Reading a nanobody interface, mutation by mutation

The target is a T9SS type A sorting domain-containing protein from Neolewinella agarilytica, possibly just one domain of it. Its site is a patch of strands with an adjoining loop. All structures and binding effects here are computed estimates, untested by experiment.

Target sequence: MIPNPATNQIAIDGTSIGTTIRIMDLQGRILLQRKAGHQREILKLGKLKPGVYIVSMHSPDGTSQTERLIIQ

Starting nanobody, 117 residues: QVQLQESGGGLVQPGGSLRLSCAASGSIGRILLNGWYRQAPGKQRELVAAIWSDGATIYADSVKGRFTISRDNAKNTVYLQMNSLKPEDTAVYYCTAFLVRDSRFYWGQGTQVTVSS

Predicted starting complex, target first:
């Protein structure tokens, strides 16, 4: 997931097709959600305020990955 | 099933201290973030403190320097040391855990903290 810290977008590599990508705040509210159609997904962050967020990726096979995202 | 159990709340005089504990049980797996939130009557729930799995911390401005969050990974327990308590700290305190496996937050039932003379 690059860049991190980010300003207006991030790229997520290695996504299985059908992976659900979510950006959440620290209260657990889902602010962005995308389903991956490619092994590289670009997410635009333009409406998110600077701060700290959680990015999760949940694959169709049931595996999950999560990372901290810093938006400047 | 995952459960979070808070303890350590109670009544304390202004200037006093309390230590809250939150023990996680069940099939937990990896935890990305633990947190403490509080809600006073008639107010919105607010973040008090959080600690990431790598040890990085976040504090609300209103508690910086007075409260300390810490975690015992071996016990899956998170703590909130609350010093120099003020009447405005009166609230129900909730612990949280974000589980990687489930990609979601879990919440405890809350523990009451009352700061009054």
């Amino acid at each position: 997931m690059i860049p991190n810290p980010a300003t207006n977008q991030i790229a997520i590599d290695g996504t299985s097709i059908g992976t659900t990508i979510r950006i959440m705040d620290l209260q657990g509210r889902i602010l962005l959600q995308r389903k991956a159609g490619h092994q590289r997904e670009i997410l635009k962050l333009g409406k998110l305020k600077p701060g700290v967020y959680i990015v999760s990726m949940h694959s169709p096979d049931g595996t999950s990955q999560t990372e901290r995202l810093i938006i400047q | 099933q995952v459960q979070l159990q808070e303890s350590g709340g109670g009544l304390v005089q202004p200037g006093g201290s309390l230590r809250l504990s939150c023990a996680a049980s069940g099939s937990i797996g990896r935890i990305l973030l633990n947190g403490w939130y509080r809600q006073a009557p008639g107010k919105q729930r607010e973040l008090v403190a959080a600690i990431w799995s790598d040890g990085a911390t976040i504090y609300a401005d209103s508690v910086k320097g007075r409260f300390t969050i810490s975690r015992d990974n071996a016990k899956n327990t998170v703590y909130l040391q609350m010093n120099s308590l003020k009447p405005e700290d009166t609230a129900v305190y909730y612990c949280t855990a974000f589980l990687v496996r489930d990609s979601r937050f879990y919440w405890g039932q809350g523990t009451q903290v009352t700061v009054s003379s």

Numbering runs sequentially along each chain, without an antibody scheme. The target's strands present hydrophobic M24, V52 and I54 along with S56, H58 and the run from S64 to R68, while the loop spans D25 to G28.

Initially, the binder's L32 in CDR1 touches target I54. In CDR2, W52 rests on target L26, V52, I54 and R68, and D54 forms a salt bridge with that arginine. In CDR3, F98 covers target M24, I54 and T66, and F105 covers target L26, Q27, G28 and I54. Framework Y37 hydrogen-bonds to the backbone of target L26.

Every mutation is in the binder. Each variant is built on and compared with the baseline, the best design so far.

If W52->F, V100->Q and S103->R were adopted, would they be worth keeping?

Result: No, predicted binding declines. The smaller ring at 52 keeps target V52 and R68 but loses L26 and I54. In CDR3, Q100 has no steady partner and R103 reaches target H58. Neighbouring contacts shift too, so no single mutation can be blamed.

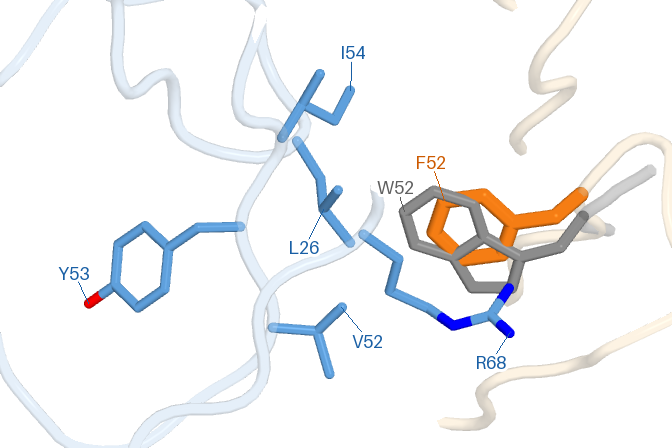
W52->F near target L26, V52, I54 and R68, with the old side chain gray, the new one orange and target residues blue. Here and below, any dashes link polar atoms that lie close in one sampled model; the discussion ignores those that don't recur across predictions.

What's the verdict on D54->Q?

Result: Unfavourable, with weaker predicted binding. Neutral glutamine gives up the salt bridge to target R68 and finds no lasting replacement. Since this is the only mutation, the charge pair probably matters.

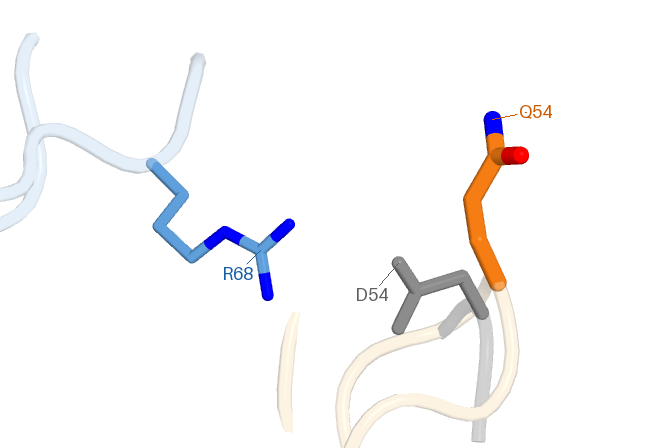
D54->Q beside target R68.

Are L33->G and S103->R together harmful or helpful?

Result: Very harmful, the prediction suggests, and the binder cannot be placed reliably. Originally L33 grazes target L26 and I54, and S103 grazes the strands. Glycine might loosen CDR1, but the cause is unresolved.

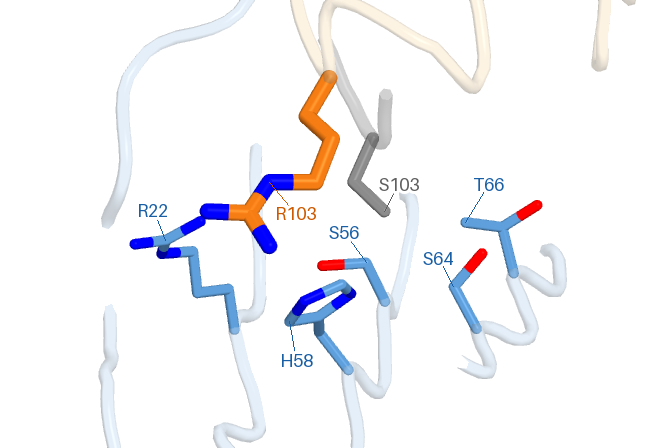
S103->R near target R22, S56, H58, S64 and T66.

Do F98->D, R101->Q and F105->Y leave the binder better or worse off?

Result: Neither; predicted binding looks about equal, so the baseline stays. The binder sits differently, with D98 trading hydrophobic packing for a salt bridge to target R22 and hydrogen bonds to S56 and H58. Y105 leaves the target's loop for R22 and M24, and Q101 loses a faint contact with target S64. The polar bonds may offset the lost packing.

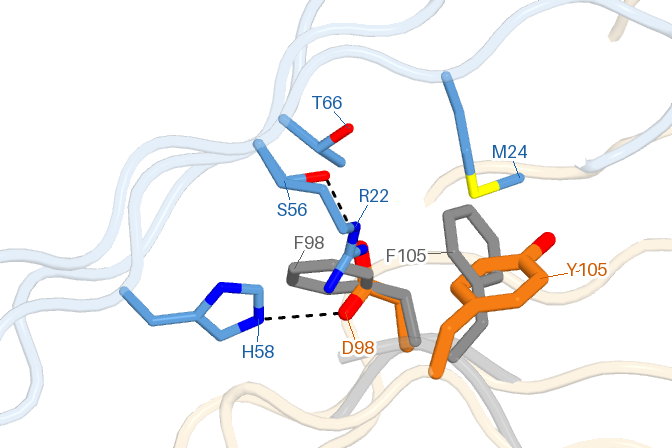
F98->D and F105->Y near target R22, M24, S56, H58 and T66, with the baseline overlaid on the variant's pose.

Would F98->I, V100->Q and F105->Y be worth adopting?

Result: No, modelled binding drops. I98 holds target I54 but lets go of M24 and T66, while Y105 loses target G28 and I54. New hydrogen bonds, from Q100's backbone and from Y105 to the backbones of target T66 and L26 respectively, apparently fail to compensate.

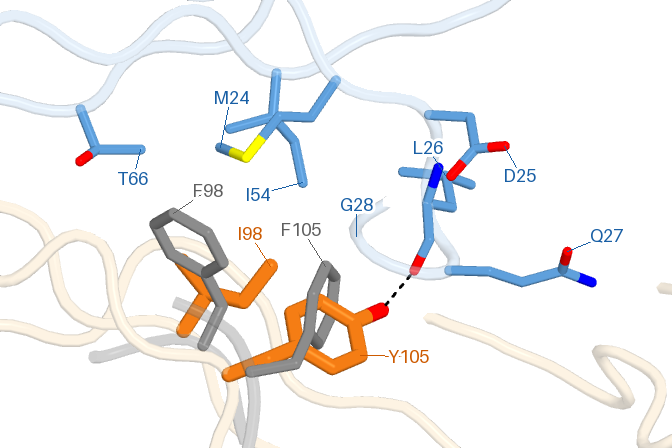
F98->I and F105->Y near target M24, L26, Q27, I54 and T66.

How should we judge W52->V with D54->E?

Result: Very unfavourably, with far weaker predicted binding and no dependable pose. Valine removes a broad aromatic surface, and glutamate keeps the charge but extends its reach. Either could disturb the hold on target R68.

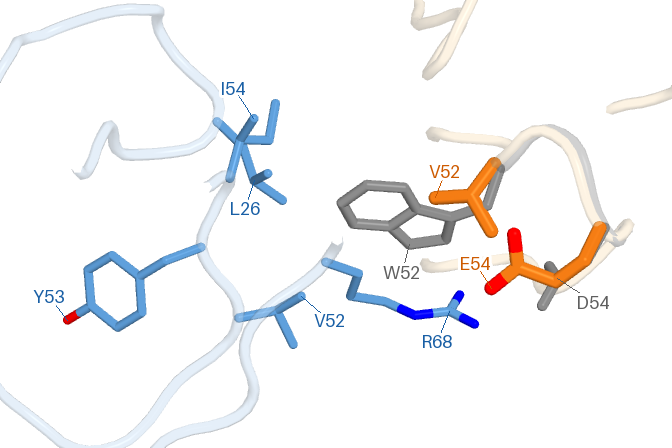
W52->V and D54->E near target L26, V52, I54 and R68, with the variant overlaid on the baseline's pose.

Do L33->F and W52->Y hurt or help?

Result: They are predicted to hurt badly, and the binder's placement becomes uncertain. Both original residues lie by target L26 and I54. A bulkier ring at 33 or a hydroxyl at 52 might fit this hydrophobic spot poorly.

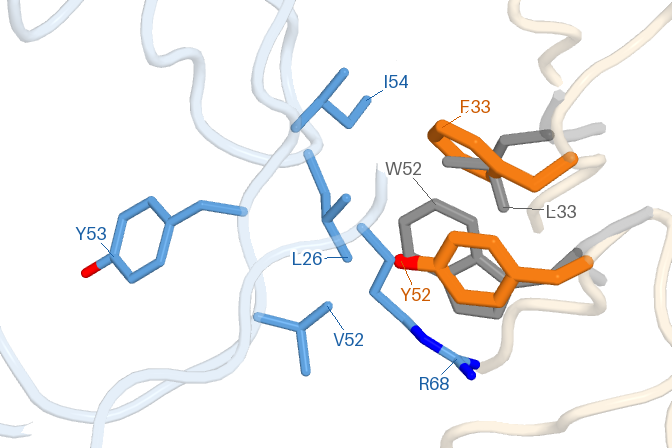
L33->F and W52->Y near target L26, V52, I54 and R68.

Is binding better or worse with W52->G and I58->W?

Result: Far worse in the model, which settles on no trustworthy arrangement. Glycine removes the side chain covering target L26, V52, I54 and R68. Tryptophan at 58 in CDR2, where isoleucine only brushes target L26, apparently cannot make up for it.

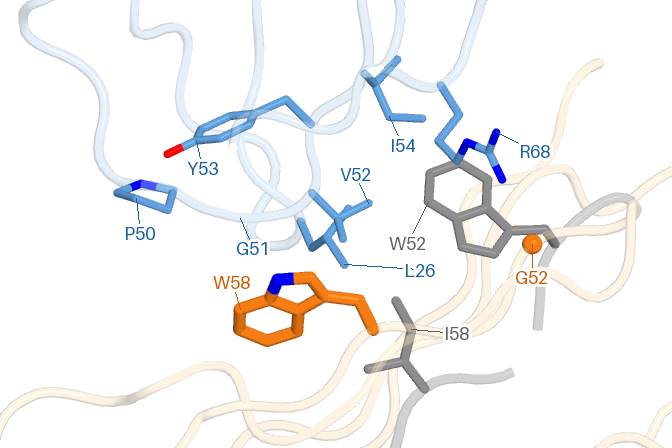
W52->G and I58->W near target L26, V52, I54 and R68.

If we took L32->I, W52->E and D54->T, would they earn their place?

Result: No, predicted binding falls sharply, and no convincing complex emerges. The set reshapes the contact with target I54, puts a charge by a hydrophobic patch and removes the aspartate paired with target R68. Their separate costs are unknown.

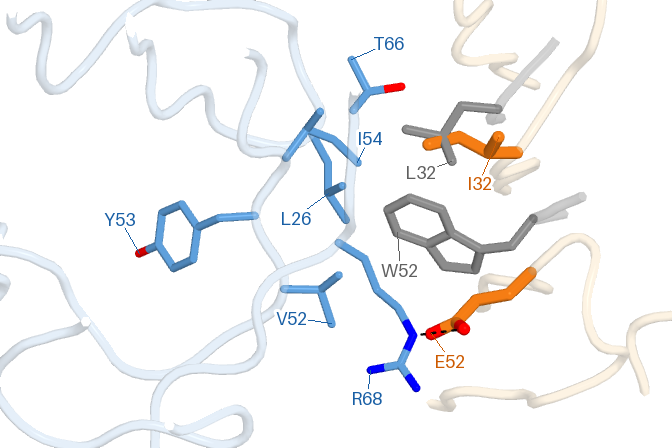
L32->I and W52->E near target L26, V52, I54, T66 and R68.

What's the verdict on L32->F with A56->L?

Result: Favourable: predicted binding improves, and this becomes the baseline. F32 extends beyond target I54 to T66, E67 and R68. In CDR2, L56 rests against target R68, which alanine hardly reaches, and binder V100 settles onto target S64. The larger side chains plausibly fill spare room, since even arginine offers a hydrocarbon stem to lean on, but they share the credit.

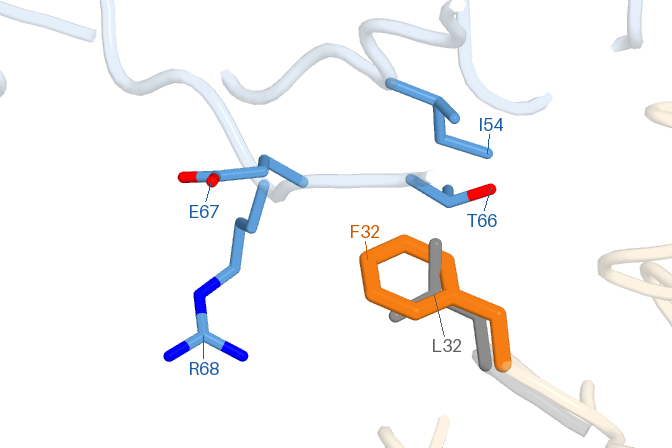
L32->F beside target I54, T66, E67 and R68.

Is the combination of L56->I, R101->L and F105->W harmful or helpful?

Result: Harmful, by prediction. I56 still meets target R68, and L101 gains a backbone hydrogen bond to target S64. However, W105 loses target Q27 and V100 slips off target S64, so CDR3 may fit less snugly.

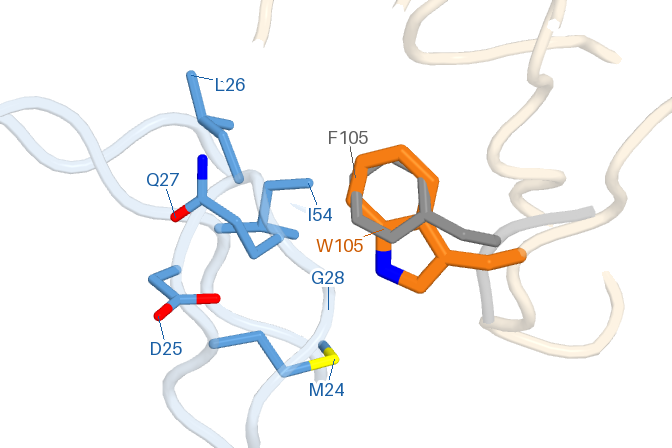
F105->W beside target L26, Q27, G28 and I54.

Does S103->I leave binding better or worse than the baseline's?

Result: Worse, as modelled. Isoleucine presses on target H58 and S64, where serine only skims the surface. Binder V100 exchanges its packing on target S64 for a backbone hydrogen bond. Bulk at 103 may displace its neighbours, costing more than the added contact provides.

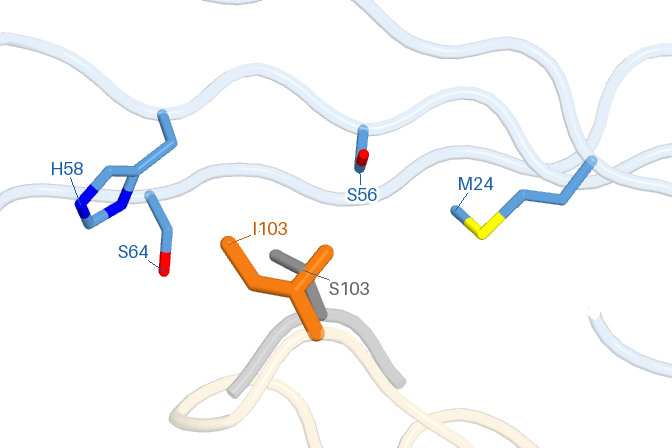
S103->I near target M24, S56, H58 and S64.

Would L33->I and F98->W be worth keeping?

Result: No, expected binding weakens. W98 has the same partners as phenylalanine, and I33 now rests on target I54. Yet F32 loses target I54 and V100 loses target S64, suggesting that the new shapes unsettle existing packing.

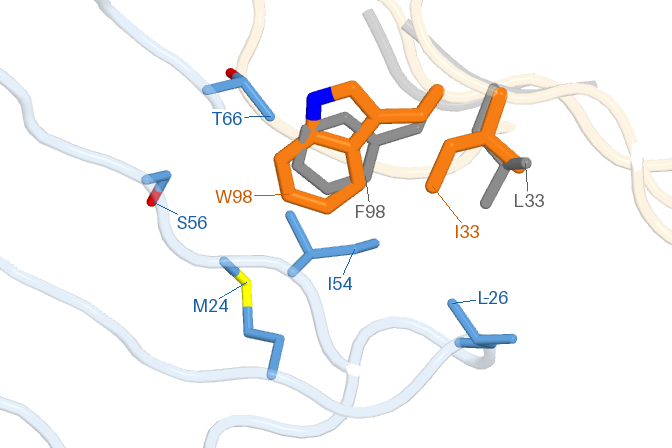
L33->I and F98->W near target M24, L26, I54 and T66.

What should we make of I58->L?

Result: It is favourable, improving predicted binding, and L58 joins the baseline. Both isomers only brush target L26, so the contacts do not explain the gain.

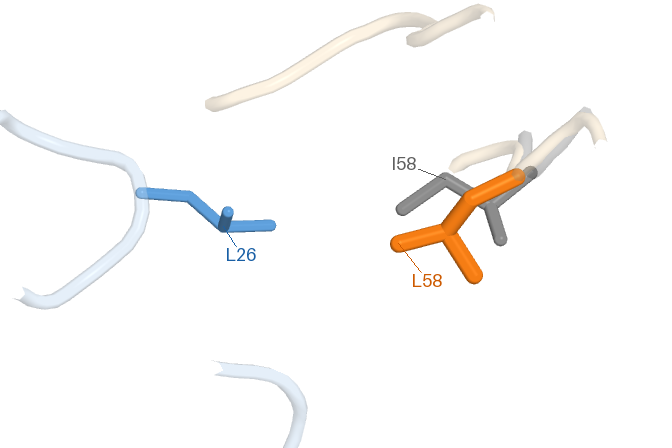
I58->L near target L26.

Are F98->L and V100->N harmful or helpful?

Result: Very harmful, according to the model. Like isoleucine earlier, L98 keeps target I54 but loses M24 and T66. N100 only skims target S64 to T66, and a new hydrogen bond from S103 to target T66 seems inadequate compensation. In this pose, an aromatic ring appears to span the strands better.

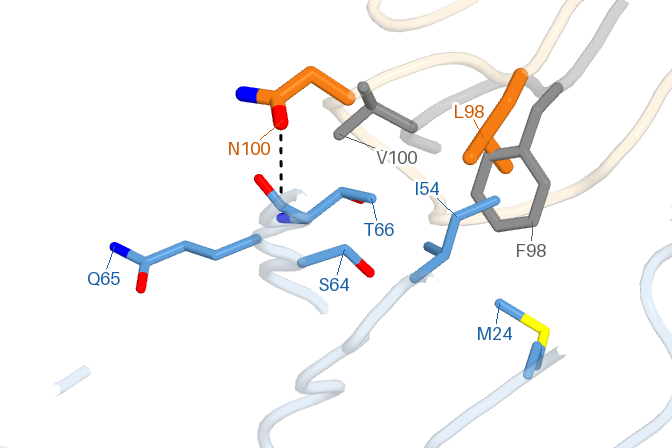
F98->L and V100->N near target M24, I54, S64, Q65 and T66.

With F32->M and L56->N, does the binder hold the target more or less tightly than the baseline does?

Result: Far less tightly, by prediction. Both positions keep their target partners, while V100 loses target S64 and W52 regains target I54. That hardly explains so large a drop. Flexible methionine and polar asparagine may simply pack less well against the same residues.

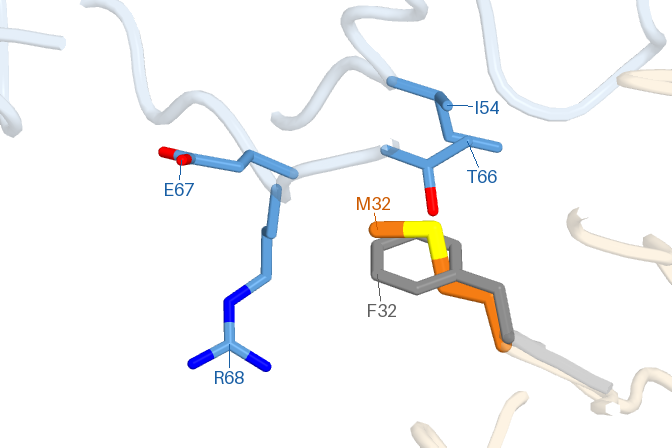
F32->M beside target I54, T66, E67 and R68.

If N34->M, W52->F and S103->G were adopted, would they be worth keeping?

Result: Yes, predicted binding improves, and all three are carried forward. Position 34 in CDR1 has no steady target contact before or after, and G103 only grazes the strands. F52 keeps target R68 but releases L26 and V52. Meanwhile, L58 takes up target V52, V100 adds target Q65, and R30 hydrogen-bonds to the backbone of target S64. The smaller residues at 52 and 103 may let the loops resettle, but W52->F also appears in an earlier losing variant and cannot be credited alone.

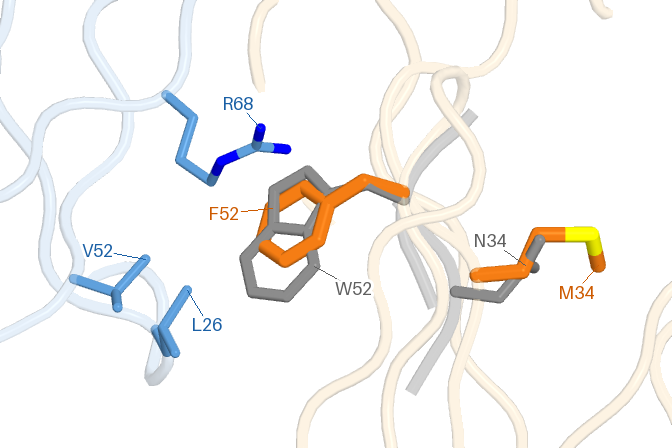
N34->M and W52->F with target L26, V52 and R68.

This last variant is the overall best, carrying L32->F, N34->M, W52->F, A56->L, I58->L and S103->G. Its interface is confidently modelled, and it is predicted to bind far better than the start.

Final sequence: QVQLQESGGGLVQPGGSLRLSCAASGSIGRIFLMGWYRQAPGKQRELVAAIFSDGLTLYADSVKGRFTISRDNAKNTVYLQMNSLKPEDTAVYYCTAFLVRDGRFYWGQGTQVTVSS

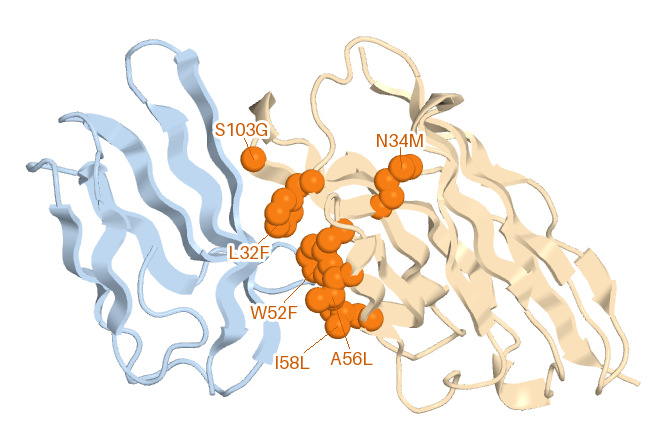
The final complex, with the target pale blue, the binder pale orange and side chains that differ from the start as orange spheres.

The predictions favour a binder that covers the target's strands and loop with phenylalanines: F32 over target I54 and T66 to R68, F98 over M24, I54 and T66, and F105 over L26 to G28 and I54. Around target R68, they favour the negative charge of D54, flanked by an aromatic ring at 52 and leucine at 56. At the edges, binder L58 meets target V52, V100 lies along target S64 to T66, and Y37, R30 and R101 supply hydrogen bonds. Position 103 does best when small.

The models argue against neutralising binder D54 or adding bulk at 103. With less certainty, because these mutations come in groups, they also disfavour non-aromatic residues or tyrosine at 52, aliphatic residues at 98, tryptophan at 98 or 105, polar residues at 56 or 100, and replacing L33.